The target is the addiction module toxin RelE from Tannerella sp. oral taxon 808.

Target sequence: MKKLRFSTKARKDLKRYRNQPERMRRLFAVIDVLLKDERLPEAFKMHGLSGRYTGCLECHVENDFLLIWRDEEENCLYVLRVGTHSELFGS

Starting nanobody, numbered sequentially along the chain: QVQLQESGGGTVQPGGSLKLSCSAAPESDDEILFMGWFRQAPGQEREFVAGINLFFGIKYYADSVKGRFTISRDNAMNAVYLQMNSVKAEDTAVYYCAAGRILTPRVPNPGDYYWGQGTQVTVSS

The two are predicted to dock like this:
């Protein structure tokens, strides 16, 4: 089972959602699947990212609620960002 | 490897209250993401009761205990408490503290939790 770490930006992202417990519960259920190295169901649309996020993976916890992470050394799941498409990719 | 110490079990009358305690001896604390309580009555499967996510303090309750039981934690002591109010005969069970290597409560899986020895709660007149 992997270790879990959050980037500074991901921790700020999560604080934005602290008053939305059902969304947070869904997010943590997805992270649990990743920590156990289990396959996410196809509905989560897991895929690799390119460009500045090369080496990172993304999935759709909800239709417009995204999780971006990467695997790091020492069997670590490193969560980079959490949020809507606009929050993570908007200008 | 995590060592869990439970206490507070005993006999209580219906409608009464009881408080269970569980502490975790820190050894590799980065592995523990969830702490909570499961229970098992004779001839039944172990079932989730209540718990708390250690990263963000999100509390989980089984429907059968919502409004009657309250989970809380003491961050300084790596401890969780289960306040059991308005107890019923069906709450009679062995209560197990669980320290989860996962963020959410799930059907018990040996790899998902470290388990305490269990403490008996008996609700009787």
């Amino acid at each position: 089972m992997k270790k879990l770490r959050f980037s500074t930006k991901a921790r700020k992202d999560l604080k934005r959602y602290r008053n939305q417990p059902e969304r947070m519960r869904r997010l943590f259920a997805v992270i649990d699947v990743l920590l156990k190295d289990e396959r996410l169901p196809e509905a989560f649309k897991m895929h690799g990212l390119s460009g500045r996020y090369t080496g990172c993976l993304e999935c759709h916890v909800e239709n417009d609620f995204l999780l971006i992470w990467r695997d790091e050394e020492e069997n670590c799941l490193y969560v980079l960002r959490v949020g809507t498409h606009s929050e993570l990719f908007g200008s | 490897q995590v060592q869990l110490q439970e206490s507070g079990g005993g006999t209580v009358q219906p409608g009464g209250s009881l408080k269970l305690s569980c502490s975790a001896a820190p050894e590799s604390d980065d592995e523990i993401l969830f702490m909570g309580w499961f229970r098992q009555a004779p001839g039944q499967e172990r079932e989730f009761v209540a718990g708390i996510n250690l990263f963000f303090g999100i509390k989980y309750y089984a429907d059968s205990v919502k409004g009657r039981f309250t989970i809380s934690r003491d961050n300084a002591m790596n401890a969780v408490y289960l306040q059991m109010n308005s107890v019923k005969a069906e709450d009679t069970a062995v209560y197990y503290c669980a320290a989860g290597r996962i963020l959410t409560p799930r059907v018990p899986n040996p790899g998902d939790y470290y388990w305490g020895q269990g403490t008996q709660v008996t609700v009787s007149s």

Every structure and effect described here comes from computational prediction, not measurement.

## Variant 1: CDR1 and CDR2

The binder mutations are p.Leu33Ala and p.Phe56Leu. Leu33 grazes target Leu4 and Leu35, while Phe56 rests against target Leu14 and Phe28. With both in place, the binder is predicted to bind more loosely, and the starting design remains the parent. The variant cannot be placed reliably on the target. Both mutations shrink hydrophobic side chains, so lost nonpolar contact at either position could be responsible.

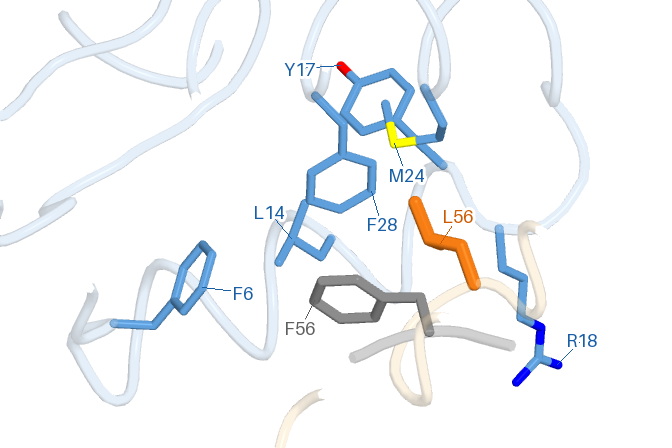
Binder p.Phe56Leu near target Leu14 and Phe28, with the old side chain gray, the new one orange and target residues blue. In every panel, a dashed line is a polar contact in that particular model; the text counts only contacts that most of the models share.

## Variant 2: CDR2

Next come p.Asn53Thr and p.Tyr60Glu, replacing binder residues that lie against target Phe28 and Arg25, respectively. Together they impair predicted binding and are dropped. No dependable binding mode emerges. Glutamate might seem a natural partner for arginine, but any attraction may not make up for losing the tyrosine ring or altering position 53.

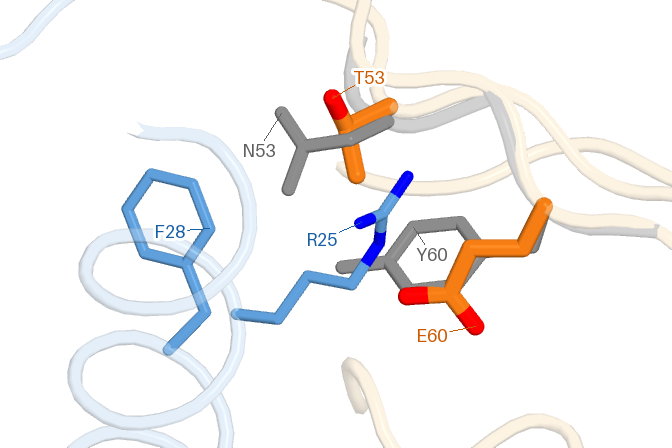
Binder p.Tyr60Glu and p.Asn53Thr, overlaid on the parent's pose, with target Arg25 and Phe28.

## Variant 3: CDR3

This variant combines p.Leu103Ile and p.Gly111Arg. Binder Leu103 nestles against target Leu4, Phe28 and Ile31 and makes a backbone hydrogen bond to Asp32; Gly111 only brushes target Met1. What the pair does to predicted binding is weaken it, so the parent stays. The binder's placement becomes uncertain. Isoleucine branches nearer the backbone and may fit this patch poorly, or arginine may crowd a site where glycine fits.

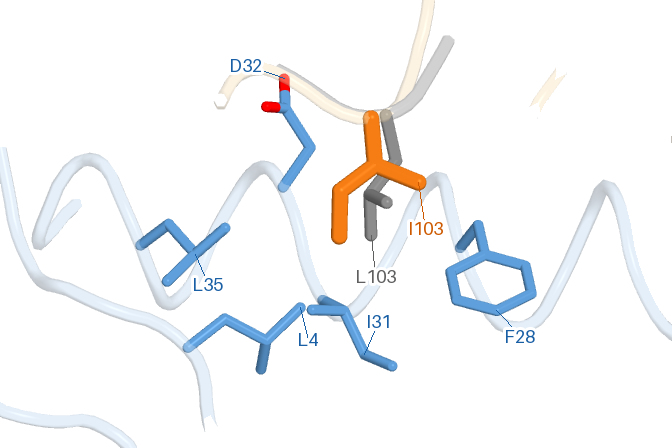
Binder p.Leu103Ile among target Leu4, Phe28, Ile31 and Asp32.

## Variant 4: CDR1 and CDR2

The mutations are p.Glu31Gln and p.Ile58Phe. Binder Glu31 has no consistent target contact, whereas Ile58 touches target Met24, Arg25 and Phe28. Introduce both and you get a large improvement in predicted binding, making this the new parent.

Gln31 lies against target Leu4 and hydrogen-bonds to its backbone, and binder Leu33 also settles against Leu4. Phe58 meets target Pro21, Met24 and Phe28. Glutamine can donate a hydrogen bond where glutamate cannot, and an aromatic ring plausibly covers the nonpolar helix face better. This variant alone cannot divide the credit.

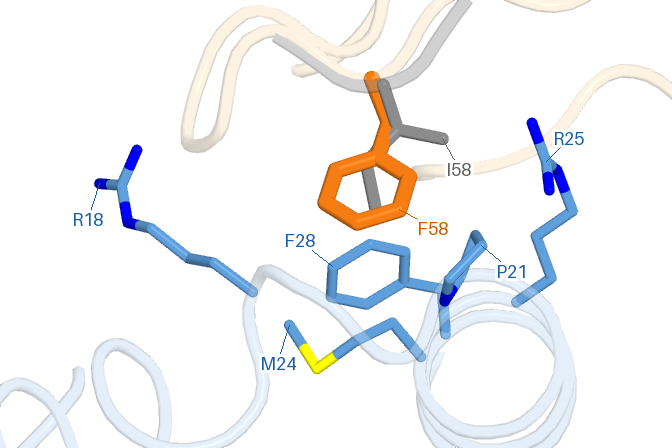
Binder p.Ile58Phe beside target Pro21, Met24, Arg25 and Phe28.

## Variant 5: CDR3

The single mutation p.Ile102Leu alters a binder residue touching target Met1, Asp32 and Lys36. Per the model, it probably boosts affinity, and it is carried forward. Leu102 keeps those neighbors and adds target Leu35. The two side chains are isomers, so the gain likely comes from shape, with leucine's more distant branch reaching additional hydrophobic surface.

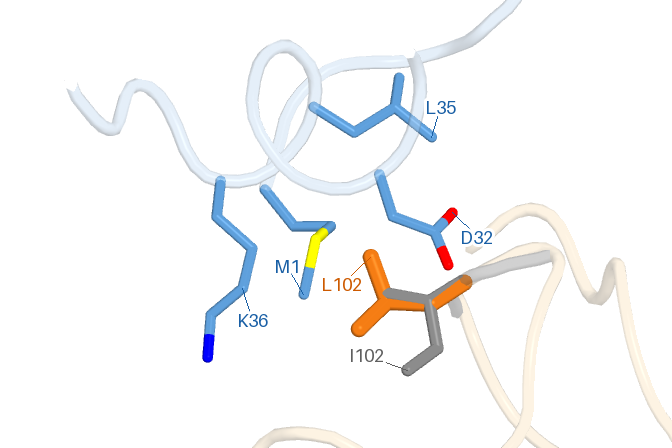
Binder p.Ile102Leu with target Met1, Asp32, Leu35 and Lys36.

## Variant 6: CDR1 and CDR2

Here p.Leu33Tyr accompanies p.Tyr60Phe. In the parent, Leu33 contacts target Leu4 and Tyr60 contacts target Arg25. Once these mutations are made, the binder is expected to hold the target more loosely, and neither is kept.

Tyr33 touches Leu4 and hydrogen-bonds to its backbone, and binder Phe55 reaches Leu4 too, but Gln31 loses both its hydrogen bond and its packing there. The larger tyrosine may displace a better partner. Phe60 still lies against Arg25, though its missing hydroxyl could also matter.

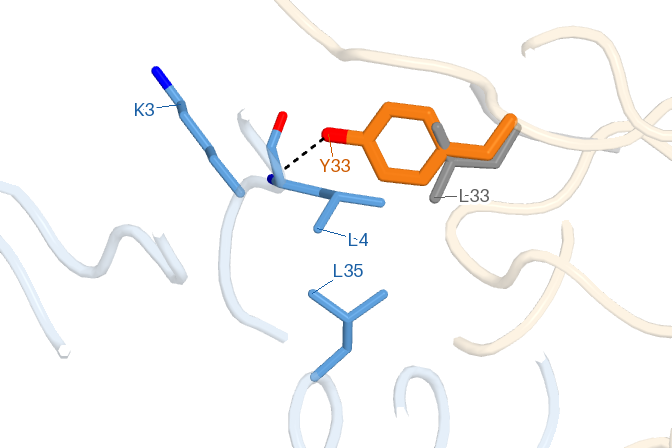
Binder p.Leu33Tyr near target Lys3, Leu4 and Leu35.

## Variant 7: CDR2 and CDR3

The mutations are p.Lys59Thr and p.Arg101Gly. Binder Lys59 hydrogen-bonds through its backbone to target Arg25, and Arg101 leans on target Met1. Introduced together, they have essentially no effect on predicted binding, and the parent is retained. Thr59 preserves the bond, which needs no particular side chain. Gly101 only skims target Met1 and Leu35, suggesting that the arginine's contact contributes little.

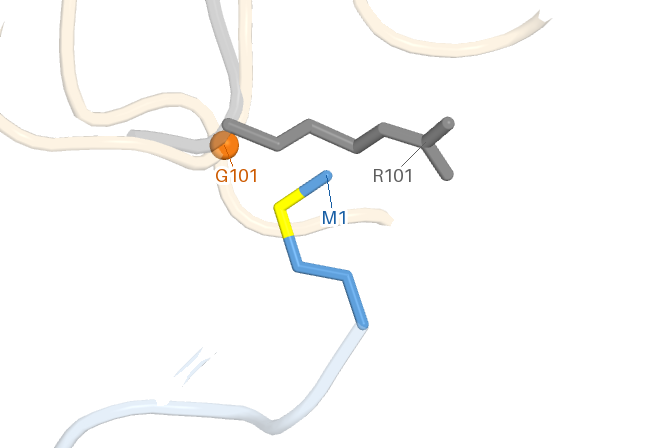
Binder p.Arg101Gly beside target Met1.

## Variant 8: CDR3

The mutation p.Val107Gly removes a binder side chain with no lasting target contact. What it does to computed binding is leave it about as is, and it is not adopted. Gly107 also stays clear of the target. Binder Phe58 loses its contact with target Arg25, apparently at little cost.

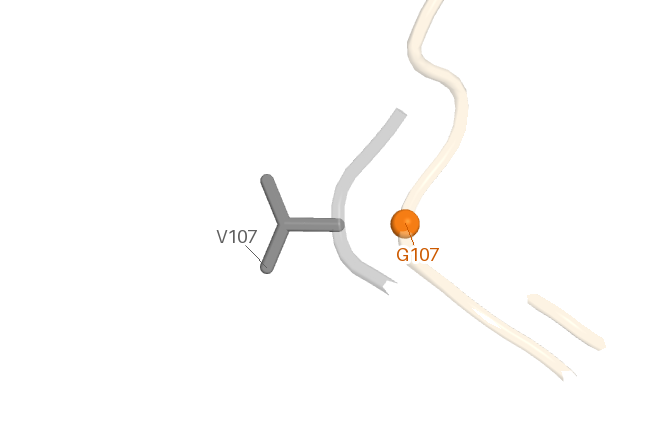
Binder p.Val107Gly, with no target residue close enough to draw.

## Variant 9: CDR2 and CDR3

This variant pairs p.Asn53Gln with p.Arg106Ser. Binder Asn53 now only grazes target Phe28, and Arg106 sits near the similarly charged target Lys36. Make both mutations and you get no real shift in predicted binding, so the parent stands. Gln53 reaches Phe28 more fully, Ser106 makes no regular contact, and binder Phe58 again leaves target Arg25. Any benefit from relieving the charge repulsion seems small or is offset.

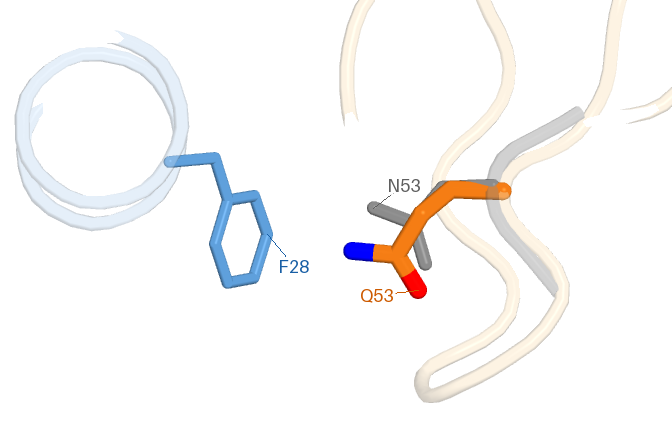
Binder p.Asn53Gln next to target Phe28.

## Variant 10: CDR2 and CDR3

The mutations p.Tyr60Arg and p.Arg106Glu replace the binder's ring against target Arg25 and reverse its charge near target Lys36. Per the model, they probably lower affinity sharply, and both are discarded.

Arg60 still touches Arg25 but brings positive charges together, a plausible penalty. Glu106 forms no salt bridge with Lys36 and merely brushes Arg25. Binder Phe56 gains target Phe6, while Phe58 loses Arg25. All three variants replacing Tyr60 fare worse, although each carries a second mutation.

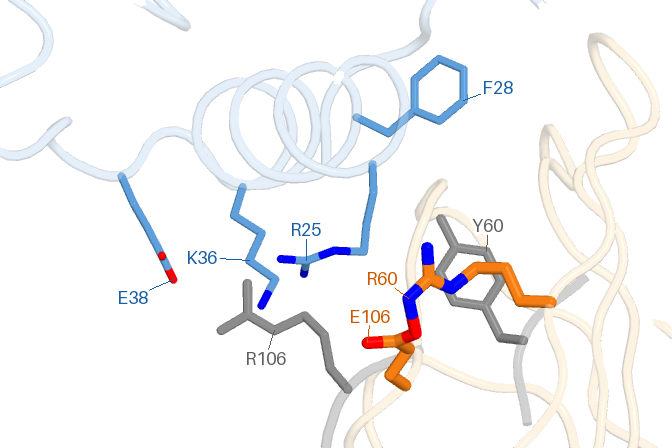
Binder p.Tyr60Arg and p.Arg106Glu with target Arg25, Phe28, Lys36 and Glu38.

## Variant 11: CDR3

The mutation p.Gly100Thr adds a side chain at a binder position without steady target contact. With it, the binder is predicted to bind more loosely, so glycine stays. Thr100 makes no steady contact either, yet CDR2 shifts: Phe55 gains target Arg11, Phe56 gains target Phe6, and Phe58 loses target Pro21 and Arg25. The effect appears indirect, perhaps because glycine permits a loop shape that threonine strains.

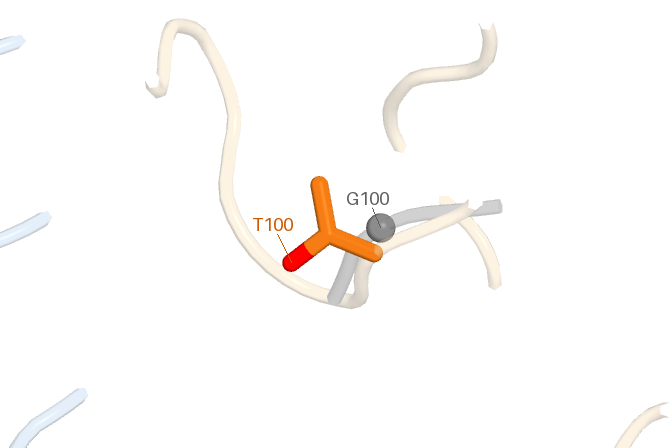
Binder p.Gly100Thr, with no target residue within drawing range.

## Variant 12: CDR3

Here p.Arg106Ser returns with p.Asp112Ile. Binder Arg106 is near target Lys36. Asp112, which forms a salt bridge with Lys36 in the starting design, only skims it and target Met1 in the parent. Introduced into this binder, the pair improves predicted binding and gives the new parent.

Ser106 has no stable contact and Ile112 just brushes Met1, so new contacts do not explain the gain. Since p.Arg106Ser brings no net benefit in variant 9, position 112 or the combination may be what matters.

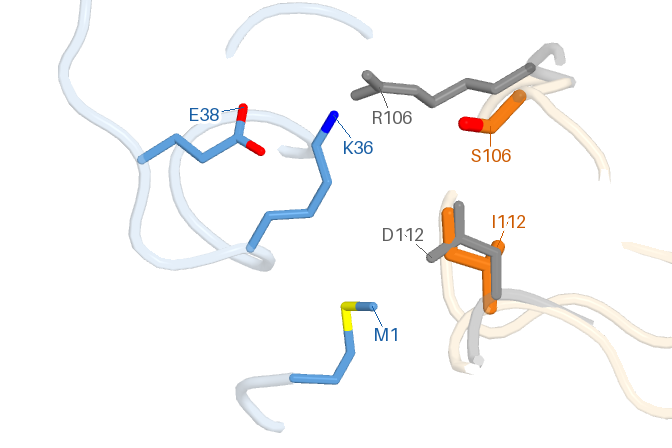
Binder p.Arg106Ser and p.Asp112Ile near target Met1, Lys36 and Glu38.

## Variant 13: CDR2

The adjacent mutations are p.Leu54Gly and p.Phe55Leu. Binder Leu54 has no persistent target contact, and Phe55 lies against target Phe6. What they do to modelled binding is strengthen it, and both are carried forward.

Gly54 remains off the target, while Leu55 touches both Phe6 and Phe28. Binder Phe56 gives up Phe28 and gains target Arg18. A flexible glycine and a smaller hydrophobic neighbor may let the loop settle more snugly, though neither mutation is tested alone.

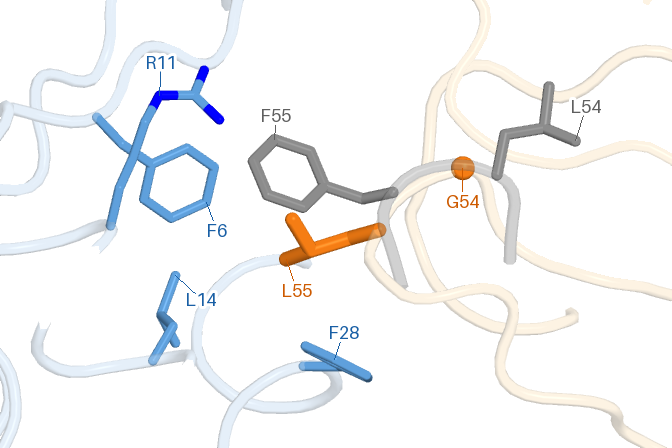
Binder p.Phe55Leu and p.Leu54Gly with target Phe6, Arg11, Leu14 and Phe28.

## Variant 14: CDR3

This variant carries p.Leu103Phe and p.Gly111Trp. Binder Leu103 still sits among target Leu4, Phe28 and Ile31, with its backbone bonded to Asp32, and Gly111 lightly touches target Met1. Introduce the two rings and you get a steep decline in predicted binding; the parent is kept. No reliable arrangement of the complex is found. As in variant 3, either a poor fit at 103 or added bulk at 111 could be the cause.

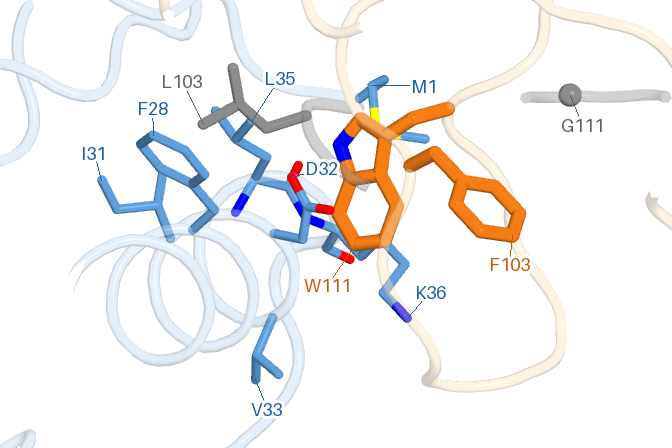
Binder p.Leu103Phe and p.Gly111Trp, overlaid on the parent's pose, with target Met1, Phe28, Ile31 and Asp32.

## Variant 15: CDR2

The mutation p.Phe58Ile restores the starting residue where the parent's ring spans target Pro21, Met24, Arg25 and Phe28. Per the model, it probably lowers affinity greatly, so Phe58 stays. Ile58 loses all four contacts and touches only target Arg18. This single mutation suggests that the broad ring anchors CDR2, and supports a role for it in variant 4's gain.

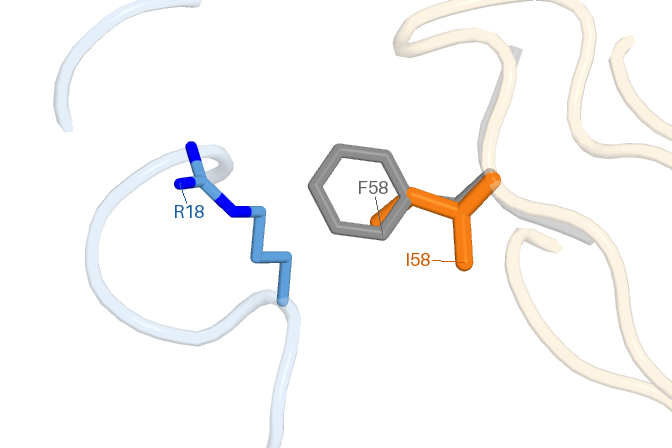
Binder p.Phe58Ile near target Arg18, with the parent overlaid on the variant's pose.

## Variant 16: CDR3

The mutations are p.Arg101Asn and p.Leu103Asp. Binder Arg101 contacts target Met1, while Leu103 occupies the patch formed by target Leu4, Phe28 and Ile31, beside Asp32. Once both are made, the binder is expected to bind far more loosely, and the parent is unchanged.

The variant has no well-defined position on the target. Because position 101 tolerates glycine in variant 7, Asp103 is the likelier cause: it would put a negative charge against hydrophobic residues and near another carboxylate.

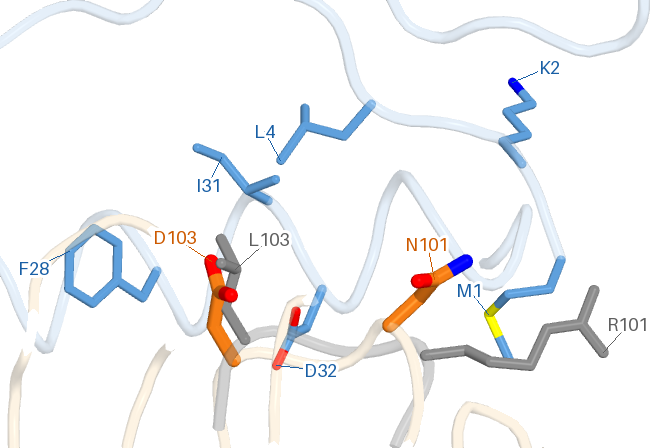
Binder p.Leu103Asp and p.Arg101Asn, overlaid on the parent's pose, with target Met1, Leu4, Phe28, Ile31 and Asp32.

## The resulting design

The best design is variant 13, which carries p.Glu31Gln, p.Leu54Gly, p.Phe55Leu, p.Ile58Phe, p.Ile102Leu, p.Arg106Ser and p.Asp112Ile. It is predicted to bind far better than the starting nanobody, with a confidently modelled interface.

Final sequence: QVQLQESGGGTVQPGGSLKLSCSAAPESDDQILFMGWFRQAPGQEREFVAGINGLFGFKYYADSVKGRFTISRDNAMNAVYLQMNSVKAEDTAVYYCAAGRLLTPSVPNPGIYYWGQGTQVTVSS

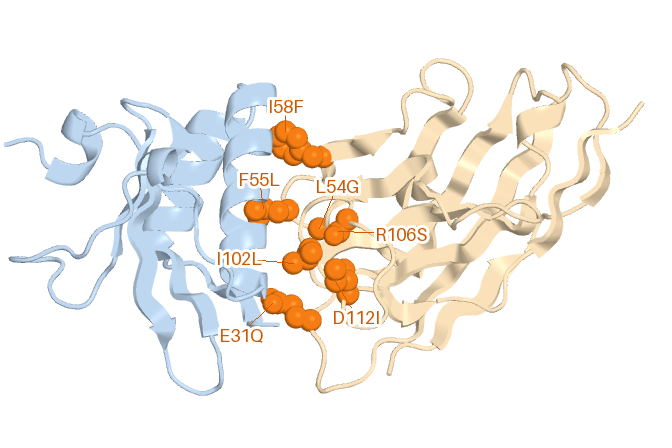
The final complex, with the target pale blue, the binder pale orange and side chains that differ from the start as orange spheres.

## What this target wants

The predictions favor closely fitted hydrophobic side chains around target Phe28. In the binder's CDR2, that means an aromatic ring at 58 across target Pro21, Met24, Arg25 and Phe28. It is supported by Leu55, next to Gly54, against target Phe6 and Phe28, and by Phe56 against target Leu14, Lys15, Arg18 and Met24. In CDR3, leucine is favored at 102, reaching target Leu35, and at 103, against target Leu4, Phe28 and Ile31.

The favored polar contacts are hydrogen bonds: binder Gln31 to the backbone of target Leu4, with binder Leu33 alongside; the backbone of binder 59 to target Arg25; and the backbones of binder 103 and 104, plus the Thr104 side chain, to target Asp32. Charge pairing with target Lys36 appears unnecessary, and binder positions 59, 101 and 107 look tolerant.

The predictions argue against isoleucine at binder 58 and threonine at 100. With less certainty, because the mutations come in pairs, they also disfavor replacing binder Leu33, Tyr60 or Leu103, adding bulk at Gly111, and placing a positive charge against target Arg25.